The target is lactate utilization protein C from unclassified Elusimicrobiota, possibly a single domain of it.

Target sequence: MPGASAGMGGSMTSRDLGLVEKLRAAGKEIVTHAPGMTPEERRSVWLRAQASDLYFASPQAVTMDGKLVFLDAYGNRGAAVIYGPRKIVLIAGVNKLSRDEADGLRRARDIAAIANNIRLKKDNPCVKAGRCVDCSSPSRICNAVTLLWKRPLASDIEVLLVNEQLGY

Starting binder sequence: MITKKQAKGFAKLMKEYVKEKKKKGDPPPMTIRFVFRVKGDDGDDEILIIEIKDGKVTVEEEDVDDDDDLLLKALRFAS

This is the structural model for those sequences.
Amino acid sequence: MPGASAGMGGSMTSRDLGLVEKLRAAGKEIVTHAPGMTPEERRSVWLRAQASDLYFASPQAVTMDGKLVFLDAYGNRGAAVIYGPRKIVLIAGVNKLSRDEADGLRRARDIAAIANNIRLKKDNPCVKAGRCVDCSSPSRICNAVTLLWKRPLASDIEVLLVNEQLGY
Amino acid sequence: MITKKQAKGFAKLMKEYVKEKKKKGDPPPMTIRFVFRVKGDDGDDEILIIEIKDGKVTVEEEDVDDDDDLLLKALRFAS
């Protein structure tokens, strides 16, 4: 859909890969937050992104049978992959493949979350422990887990797995 | 980096897996595309695309330049 607007969540992977820039070069208008936005501006843009016909995101895990795990601080990505966009394109490196639901949840909590804490320079207990301890830290960033068992019926979902290390 | 042989082995496993799930009336509920940059038999890079769609697994092969952006190429298959 050339020239159509697309929403985007899960900004850390997208930012690191220049995904916004690449999509804009391909003719897509991307609705997503930017550095310097106030909390109210971010809220507004995230709601617009959720209402877009096309939405891009990265999961924390993809299971062999197609289950999807997302782990959010704010919840905007989790909300959008449940309902809103007509088509959702999920992009992940093959490092996010997991055997089953339990393995996917473990990957999200014990691998992806810890890596994200380190990248964001958060000194949360999981960094020292080397595993999720379901902390009560004031600086906790692991606040919402979204697990999609099957495709929610109002959205078409496509998963692209690339054999590059993409995100955490 | 995986070899072309390893990627084709993975495609065979996915075909068997999807066939089993389809027999149980539970094929994967969305389109899944693996976009692999692999080493071919002659040492040149190739792109192998393994697509699971509507209970079917297909495999496509494409040549790749050093300049190709794998993510952009993968995104073109999504459109």
């Amino acid at each position: 859909m050339p020239g159509a607007s697309a929403g985007m969540g899960g900004s850390m992977t997208s930012r690191d890969l220049g995904l916004v820039e690449k999509l804009r070069a391909a003719g897509k208008e991307i609705v997503t937050h930017a550095p310097g936005m106030t909390p109210e501006e971010r809220r507004s843009v995230w709601l617009r992104a959720q209402a877009s016909d096309l939405y891009f995101a990265s999961p924390q895990a993809v299971t062999m049978d197609g289950k999807l795990v997302f782990l959010d601080a704010y919840g905007n990505r989790g909300a959008a992959v449940i309902y809103g966009p007509r088509k959702i394109v999920l992009i992940a490196g093959v490092n996010k493949l997991s055997r089953d639901e339990a393995d996917g949840l473990r990957r999200a909590r014990d691998i992806a979350a810890i890596a994200n804490n380190i990248r964001l320079k958060k000194d949360n207990p999981c960094v020292k422990a080397g595993r999720c301890v379901d902390c009560s830290s004031p600086s906790r960033i692991c606040n919402a887990v979204t697990l999609l068992w099957k495709r929610p019926l109002a959205s078409d979902i496509e998963v692209l797995l690339v054999n590059e290390q993409l995100g955490y | 980096m995986i070899t072309k042989k390893q990627a084709k082995g993975f495609a065979k496993l996915m075909k068997e897996y999807v066939k089993e799930k389809k027999k149980k009336g539970d094929p994967p509920p969305m389109t899944i595309r693996f976009v692999f940059r692999v080493k071919g038999d002659d040492g040149d890079d190739e792109i192998l695309i393994i697509e699971i769609k509507d209970g079917k697994v297909t495999v496509e092969e494409e040549d790749v330049d050093d300049d190709d952006d794998l993510l952009l190429k993968a995104l073109r298959f999504a459109s």

All structures and effects on binding described here come from computational predictions of the complex, not from measurements.

The first variant carries S79N, at the binder's C-terminus, where the serine has no lasting contact with the target. The mutation is computed to be neutral, so the starting sequence remains the working design. The asparagine only grazes target K87, and exchanging small polar groups at a chain end probably changes little.

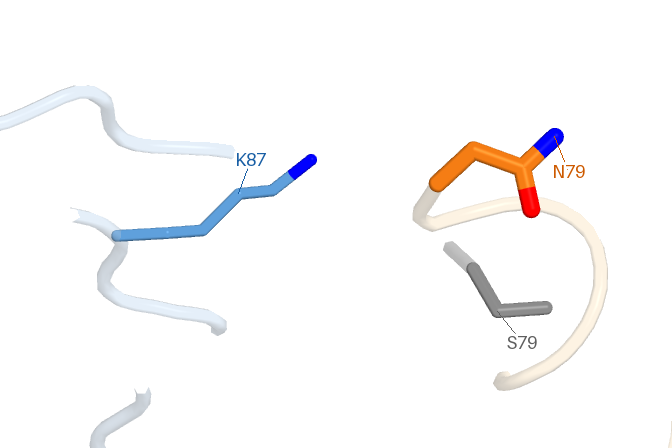
Binder mutation S79N near target K87, with the old side chain in gray, the new one in orange and target residues in blue. Only one of the repeated predictions is pictured each time, with dashes for its possible hydrogen bonds; the text follows the consensus of the predictions, so the two can differ.

Y17F removes a hydroxyl group from the binder's first helix. The tyrosine rests against target M64 and D65 and hydrogen-bonds to the D65 backbone. By the model, this variant is far more likely to bind, and it becomes the working design. The phenylalanine touches the same residues without the hydrogen bond. Nearby, binder K21 gains a salt bridge to target D65, binder P28 settles against D65, and binder M30 reaches target V159. The ring appears to be what matters, and losing the hydroxyl may let its neighbors fit more closely around this target loop.

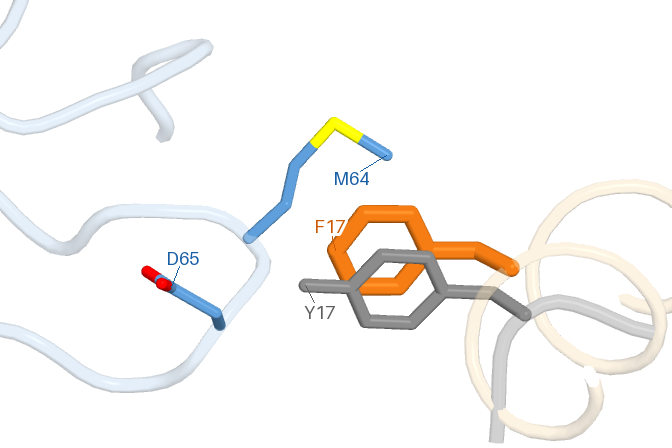
Binder mutation Y17F beside target M64 and D65.

One turn earlier in the helix, L13F replaces a leucine that makes no steady contact with the target. The change is computed to be favorable and is carried forward alongside Y17F. The new ring lies against target M64. Methionine's flexible, sulfur-containing side chain pairs well with aromatic rings, and the larger residue probably spans a gap that leucine leaves open.

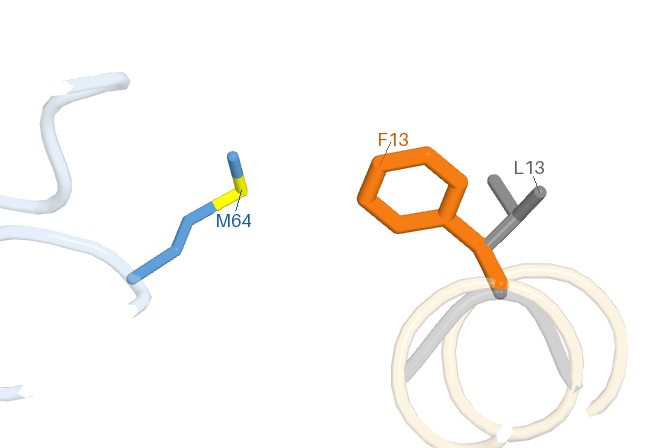
Binder mutation L13F with target M64.

K21T shortens the first-helix lysine that lies along target D65 and forms a salt bridge with it. The variant is much less likely to bind, by the model, and is set aside. Threonine makes no stable contact. In the adjoining binder loop, D26 loses its salt bridge to target K150 and P28 leaves D65, although M30 finds target L68 and R151. Lysine's reach and positive charge seem to secure both the helix and the loop.

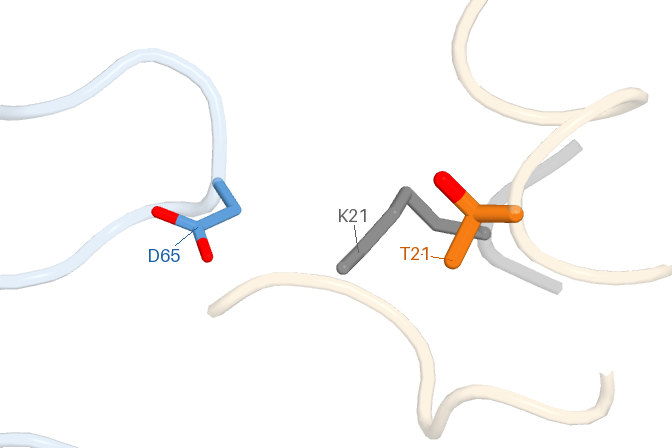
Binder mutation K21T with target D65.

In the binder's first strand, F36T replaces a ring that sits against target V94 and N163. The computed effect is strongly unfavorable, and the phenylalanine stays. Threonine touches N163 and hydrogen-bonds to it, but no longer reaches V94. The strand gains contacts elsewhere, while the first helix loses those of binder F10 with target L97 and binder K21 with target D65. A polar bond is apparently poor compensation for a large nonpolar group that may also support the helix.

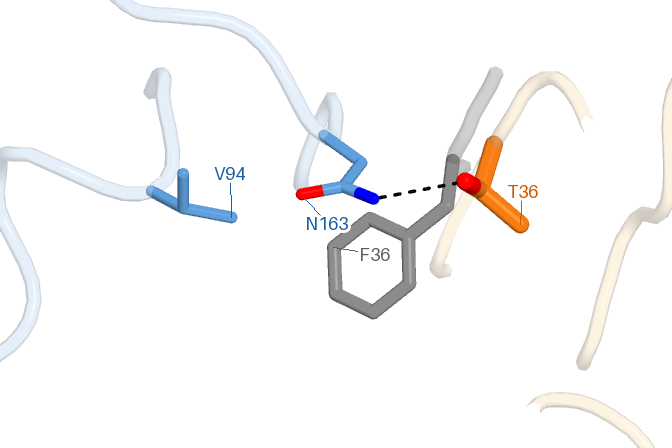
Binder mutation F36T with target V94 and N163.

F10H alters the first-helix phenylalanine that contacts target L97. The model makes this variant far less likely to bind, and it is not kept. Histidine holds no steady contact, and binder K21 and P28 both let go of target D65. Although still aromatic, imidazole is smaller and more polar than a phenyl ring, and is probably a poor partner for leucine.

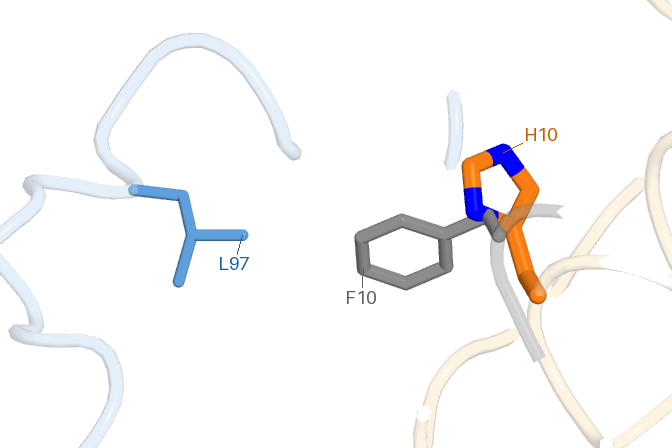
Binder mutation F10H with target L97.

Near the end of the second helix, A78L enlarges an alanine that touches target V89 and L160 and hydrogen-bonds through its backbone to target K87. Binding is about equally likely, by the model, and the working design is unchanged. Leucine contacts target M1 and V89, and binder S79 gains a hydrogen bond to target E158. However, the alanine's links to K87 and L160 go, as do the contacts of binder R33 with target L160 and binder L75 with target F56 and I91. The added bulk seems to trade one set of contacts for another.

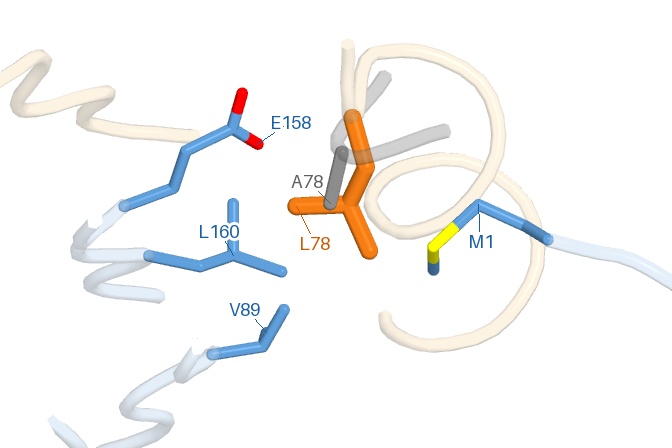
Binder mutation A78L among target M1, V89, E158 and L160.

L75I moves the branch point of a second-helix side chain that nestles against target L23, F56 and I91. It is computed to make no appreciable difference, so leucine is retained. Isoleucine keeps L23 and I91 but misses F56, which suggests that this nonpolar patch tolerates some variation in shape.

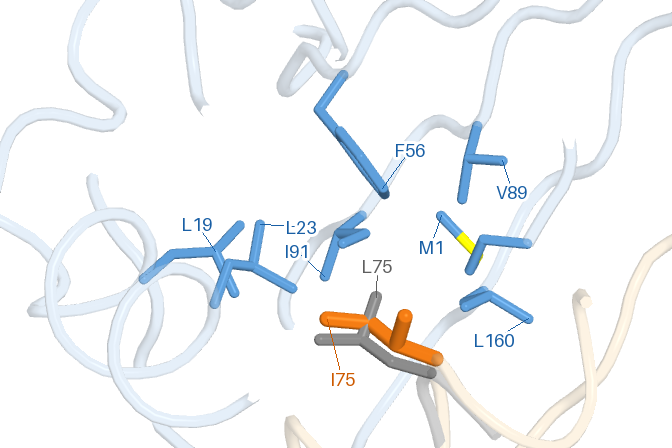
Binder mutation L75I with surrounding target residues, including L23, F56 and I91.

R33H lies in the first strand. The arginine forms a salt bridge with target E158 and leans on L160, while its backbone pairs with target V159 and L161. This variant is more likely to bind, by the model, and R33H joins Y17F+L13F in the working design. Histidine preserves the backbone pairing and the L160 contact and hydrogen-bonds to E158, while binder L75 loses touch with target F56 and I91. The contacts do not readily explain the gain. One possibility is that a compact side chain gives up less freedom on binding than a long arginine.

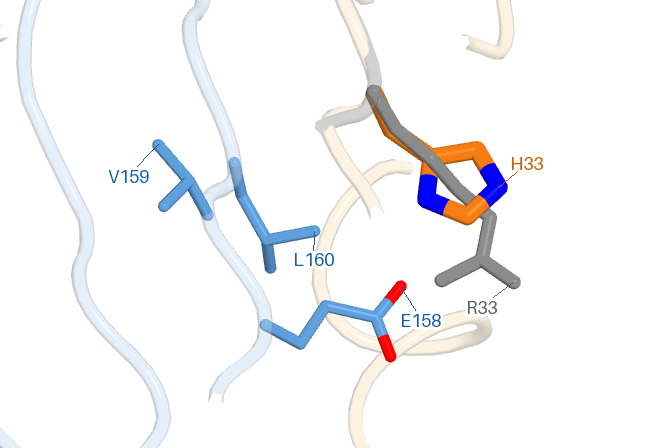
Binder mutation R33H with target E158, V159 and L160.

A78V returns to the second-helix alanine, which now touches only target V89. The mutation is computed to be neutral and is not adopted. Valine keeps that contact. Binder V35, A74 and S79 gain interactions with target N163, L160 and K87, respectively, while binder T31 and H33 lose theirs with target E158. As with leucine, a larger side chain here appears to redistribute contacts without net benefit.

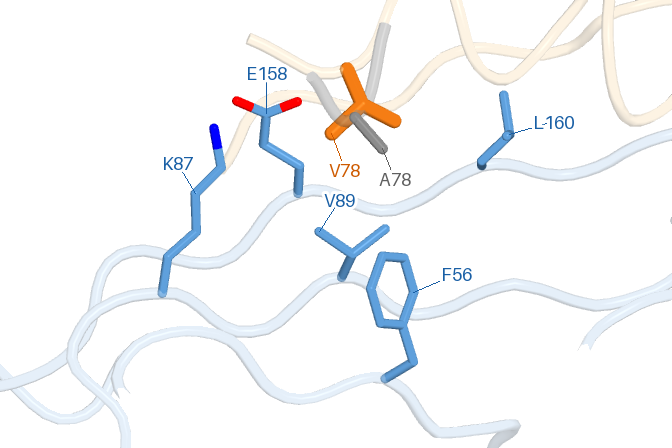
Binder mutation A78V with nearby target residues, including K87, V89, E158 and L160.

Farther along the first strand, R37P replaces an arginine whose backbone hydrogen-bonds to target N163. The result is computed to be highly unfavorable, and arginine remains. Proline touches N163 but makes no hydrogen bond. Binder V35 and A74 gain contacts, but binder H33 loses its side-chain hold on target E158 and L160, and binder A78 leaves target V89. Proline lacks an amide hydrogen and restricts the backbone, and either property could disturb the paired strands.

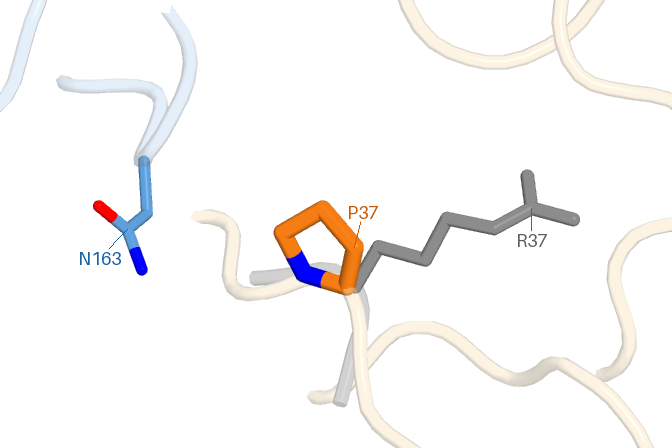
Binder mutation R37P with target N163.

L72E puts a negative charge in the second helix, in place of a leucine that has no persistent target contact in the working design. The modelled likelihood of binding stays about the same, and the mutation is left out. Glutamate also makes no lasting contact, so the position probably lies outside the interface.

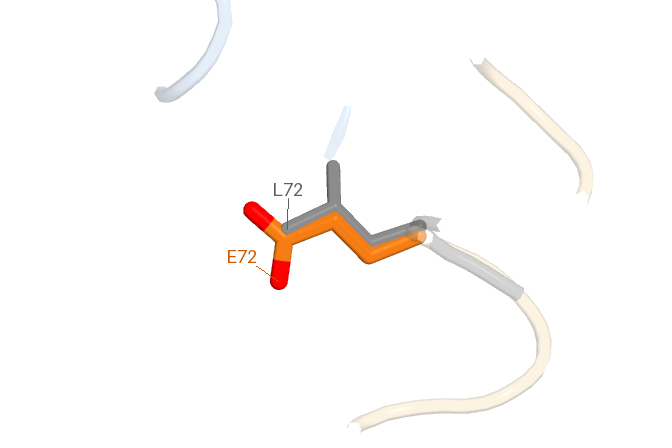
Binder mutation L72E, with no target residue near enough to be shown.

F17A removes the first-helix ring that rests on target M64 and D65. By the model, binding becomes far less likely, so F17 is kept. Alanine reaches neither residue. Binder F10 loses target L97, and binder K21 leaves target D65 and ends up near the like-charged target K150. Taken with Y17F, this suggests that a large nonpolar ring at position 17 seats the whole helix.

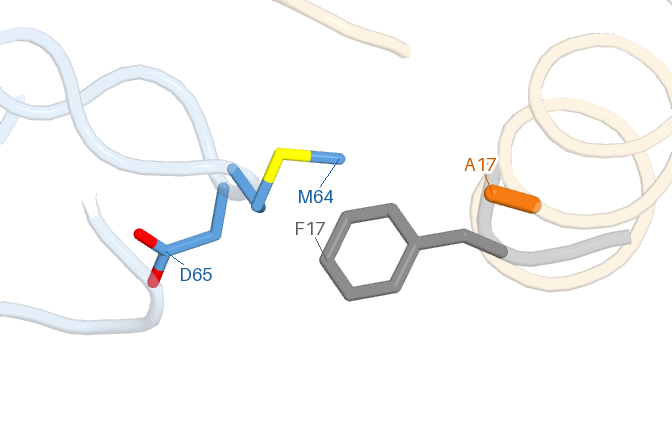
Binder mutation F17A with target M64 and D65.

In the first strand, F34K substitutes lysine for a phenylalanine that lies against target V94, L97 and L161. The mutation is computed to be very unfavorable and is dropped. The model cannot place this binder on the target with confidence, so no new contacts can be described. Burying a charge among these aliphatic side chains would be costly, which is a plausible cause.

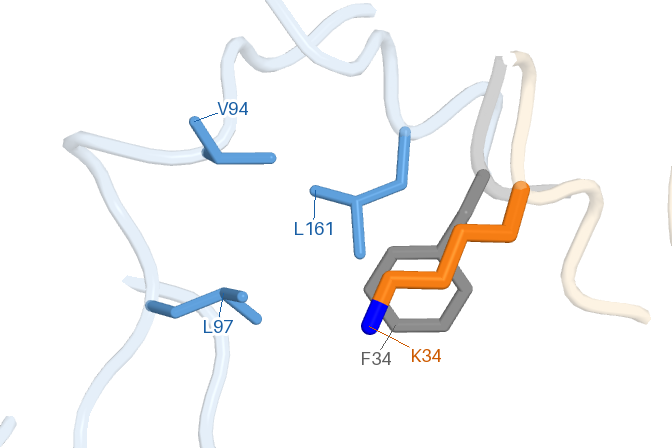
Binder mutation F34K with target V94, L97 and L161.

P28I changes a proline that touches target D65 from the loop preceding the first strand. The variant is about as likely to bind as the working design, by the model, and is not taken up. Isoleucine maintains the contact, and binder V35 adds a backbone hydrogen bond to target N163. Proline's rigidity does not seem essential here.

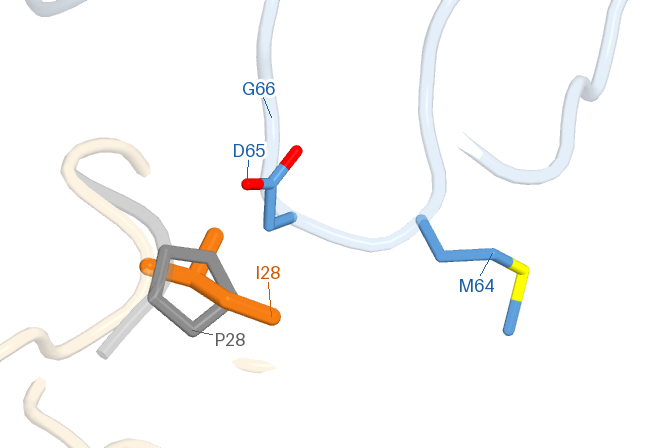
Binder mutation P28I with target M64, D65 and G66.

In the same loop, P29Y replaces a proline that rests against target K150. The computed effect is unfavorable, so proline stays. Tyrosine also contacts K150, and binder M30 gains target L68 and K150, but binder D26 now sits close to target D65. The larger, less constrained residue may reshape the loop and bring these negative charges together.

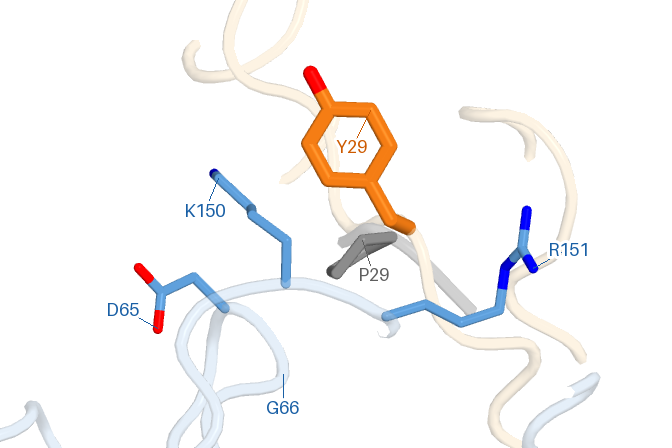
Binder mutation P29Y with target D65, G66, K150 and R151.

D26N removes the charge from the loop aspartate that forms a salt bridge with target K150. It is computed to have little effect, and the working design keeps its aspartate. Asparagine hydrogen-bonds to the same lysine, so a neutral polar partner appears sufficient.

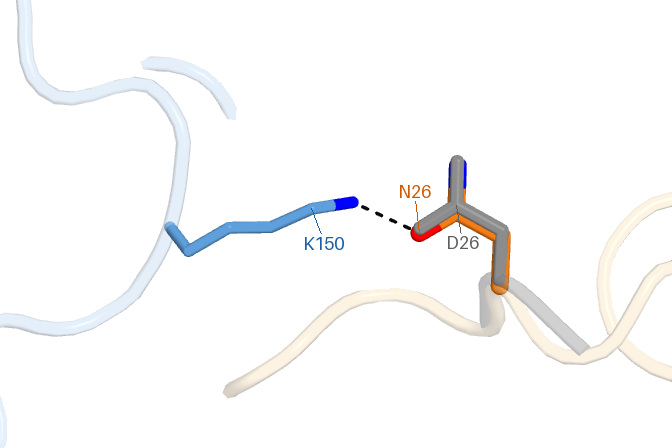
Binder mutation D26N with target K150.

V35M changes a first-strand valine whose backbone pairs with target L161. The variant is less likely to bind, by the model, and is not retained. Methionine keeps the pairing and adds a backbone hydrogen bond to target N163, so the contacts do not account for the decline. Valine's stronger preference for β-structure may be responsible.

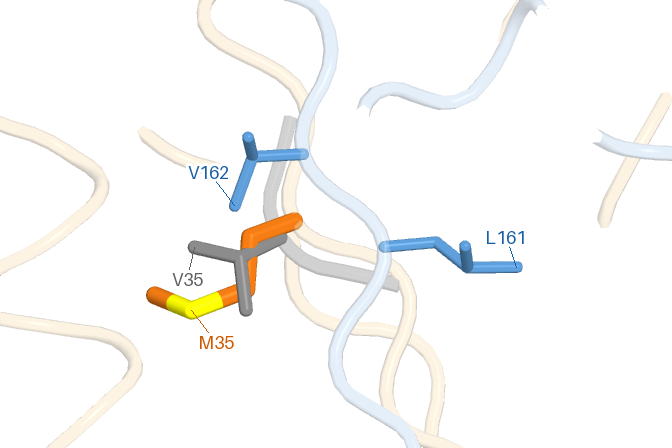
Binder mutation V35M with target L161 and V162.

The best design overall is L13F+Y17F+R33H. It has a confidently predicted interface and, by the model, is far more likely to bind than the starting design.

Final binder sequence: MITKKQAKGFAKFMKEFVKEKKKKGDPPPMTIHFVFRVKGDDGDDEILIIEIKDGKVTVEEEDVDDDDDLLLKALRFAS

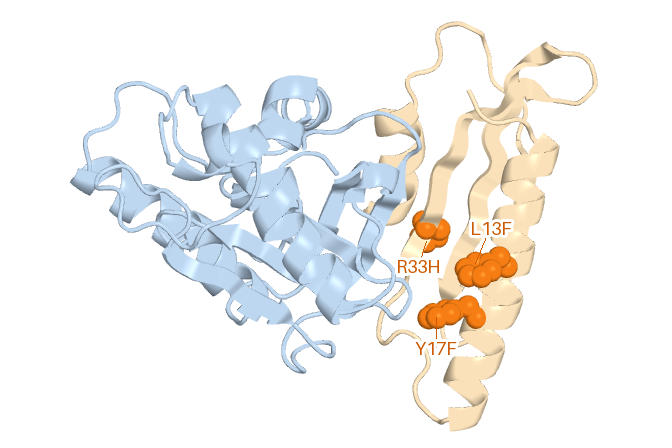
The final complex, with the target in pale blue, the binder in pale orange and the side chains that differ from the start as orange spheres.

The predictions favor a binder that pairs its first strand with the target strand around V159 and L161 and continues to N163. Along that binder strand, they prefer histidine to arginine at 33, near target E158, valine to methionine at 35, and a backbone able to hydrogen-bond at 37. Large nonpolar rings appear to carry much of the interface: binder F34 and F36 against the patch formed by target V94, L97 and L161, binder F10 against L97, and binder F13 and F17 against target M64. Target D65 is best met by a long, positive side chain such as binder K21, while target K150 accepts either an acid or an amide at binder position 26. The tested changes at binder positions 28, 72, 75, 78 and 79 are tolerated but bring no predicted gain.

The predictions disfavor small, polar or charged replacements for the binder's rings at 10, 17, 34 and 36, and even the tyrosine hydroxyl at 17. They also argue against shortening binder K21, introducing proline at 37 or exchanging P29 for tyrosine. An added hydrogen bond is no guarantee of improvement on this target, where the favored designs keep their aromatic packing and strand pairing intact.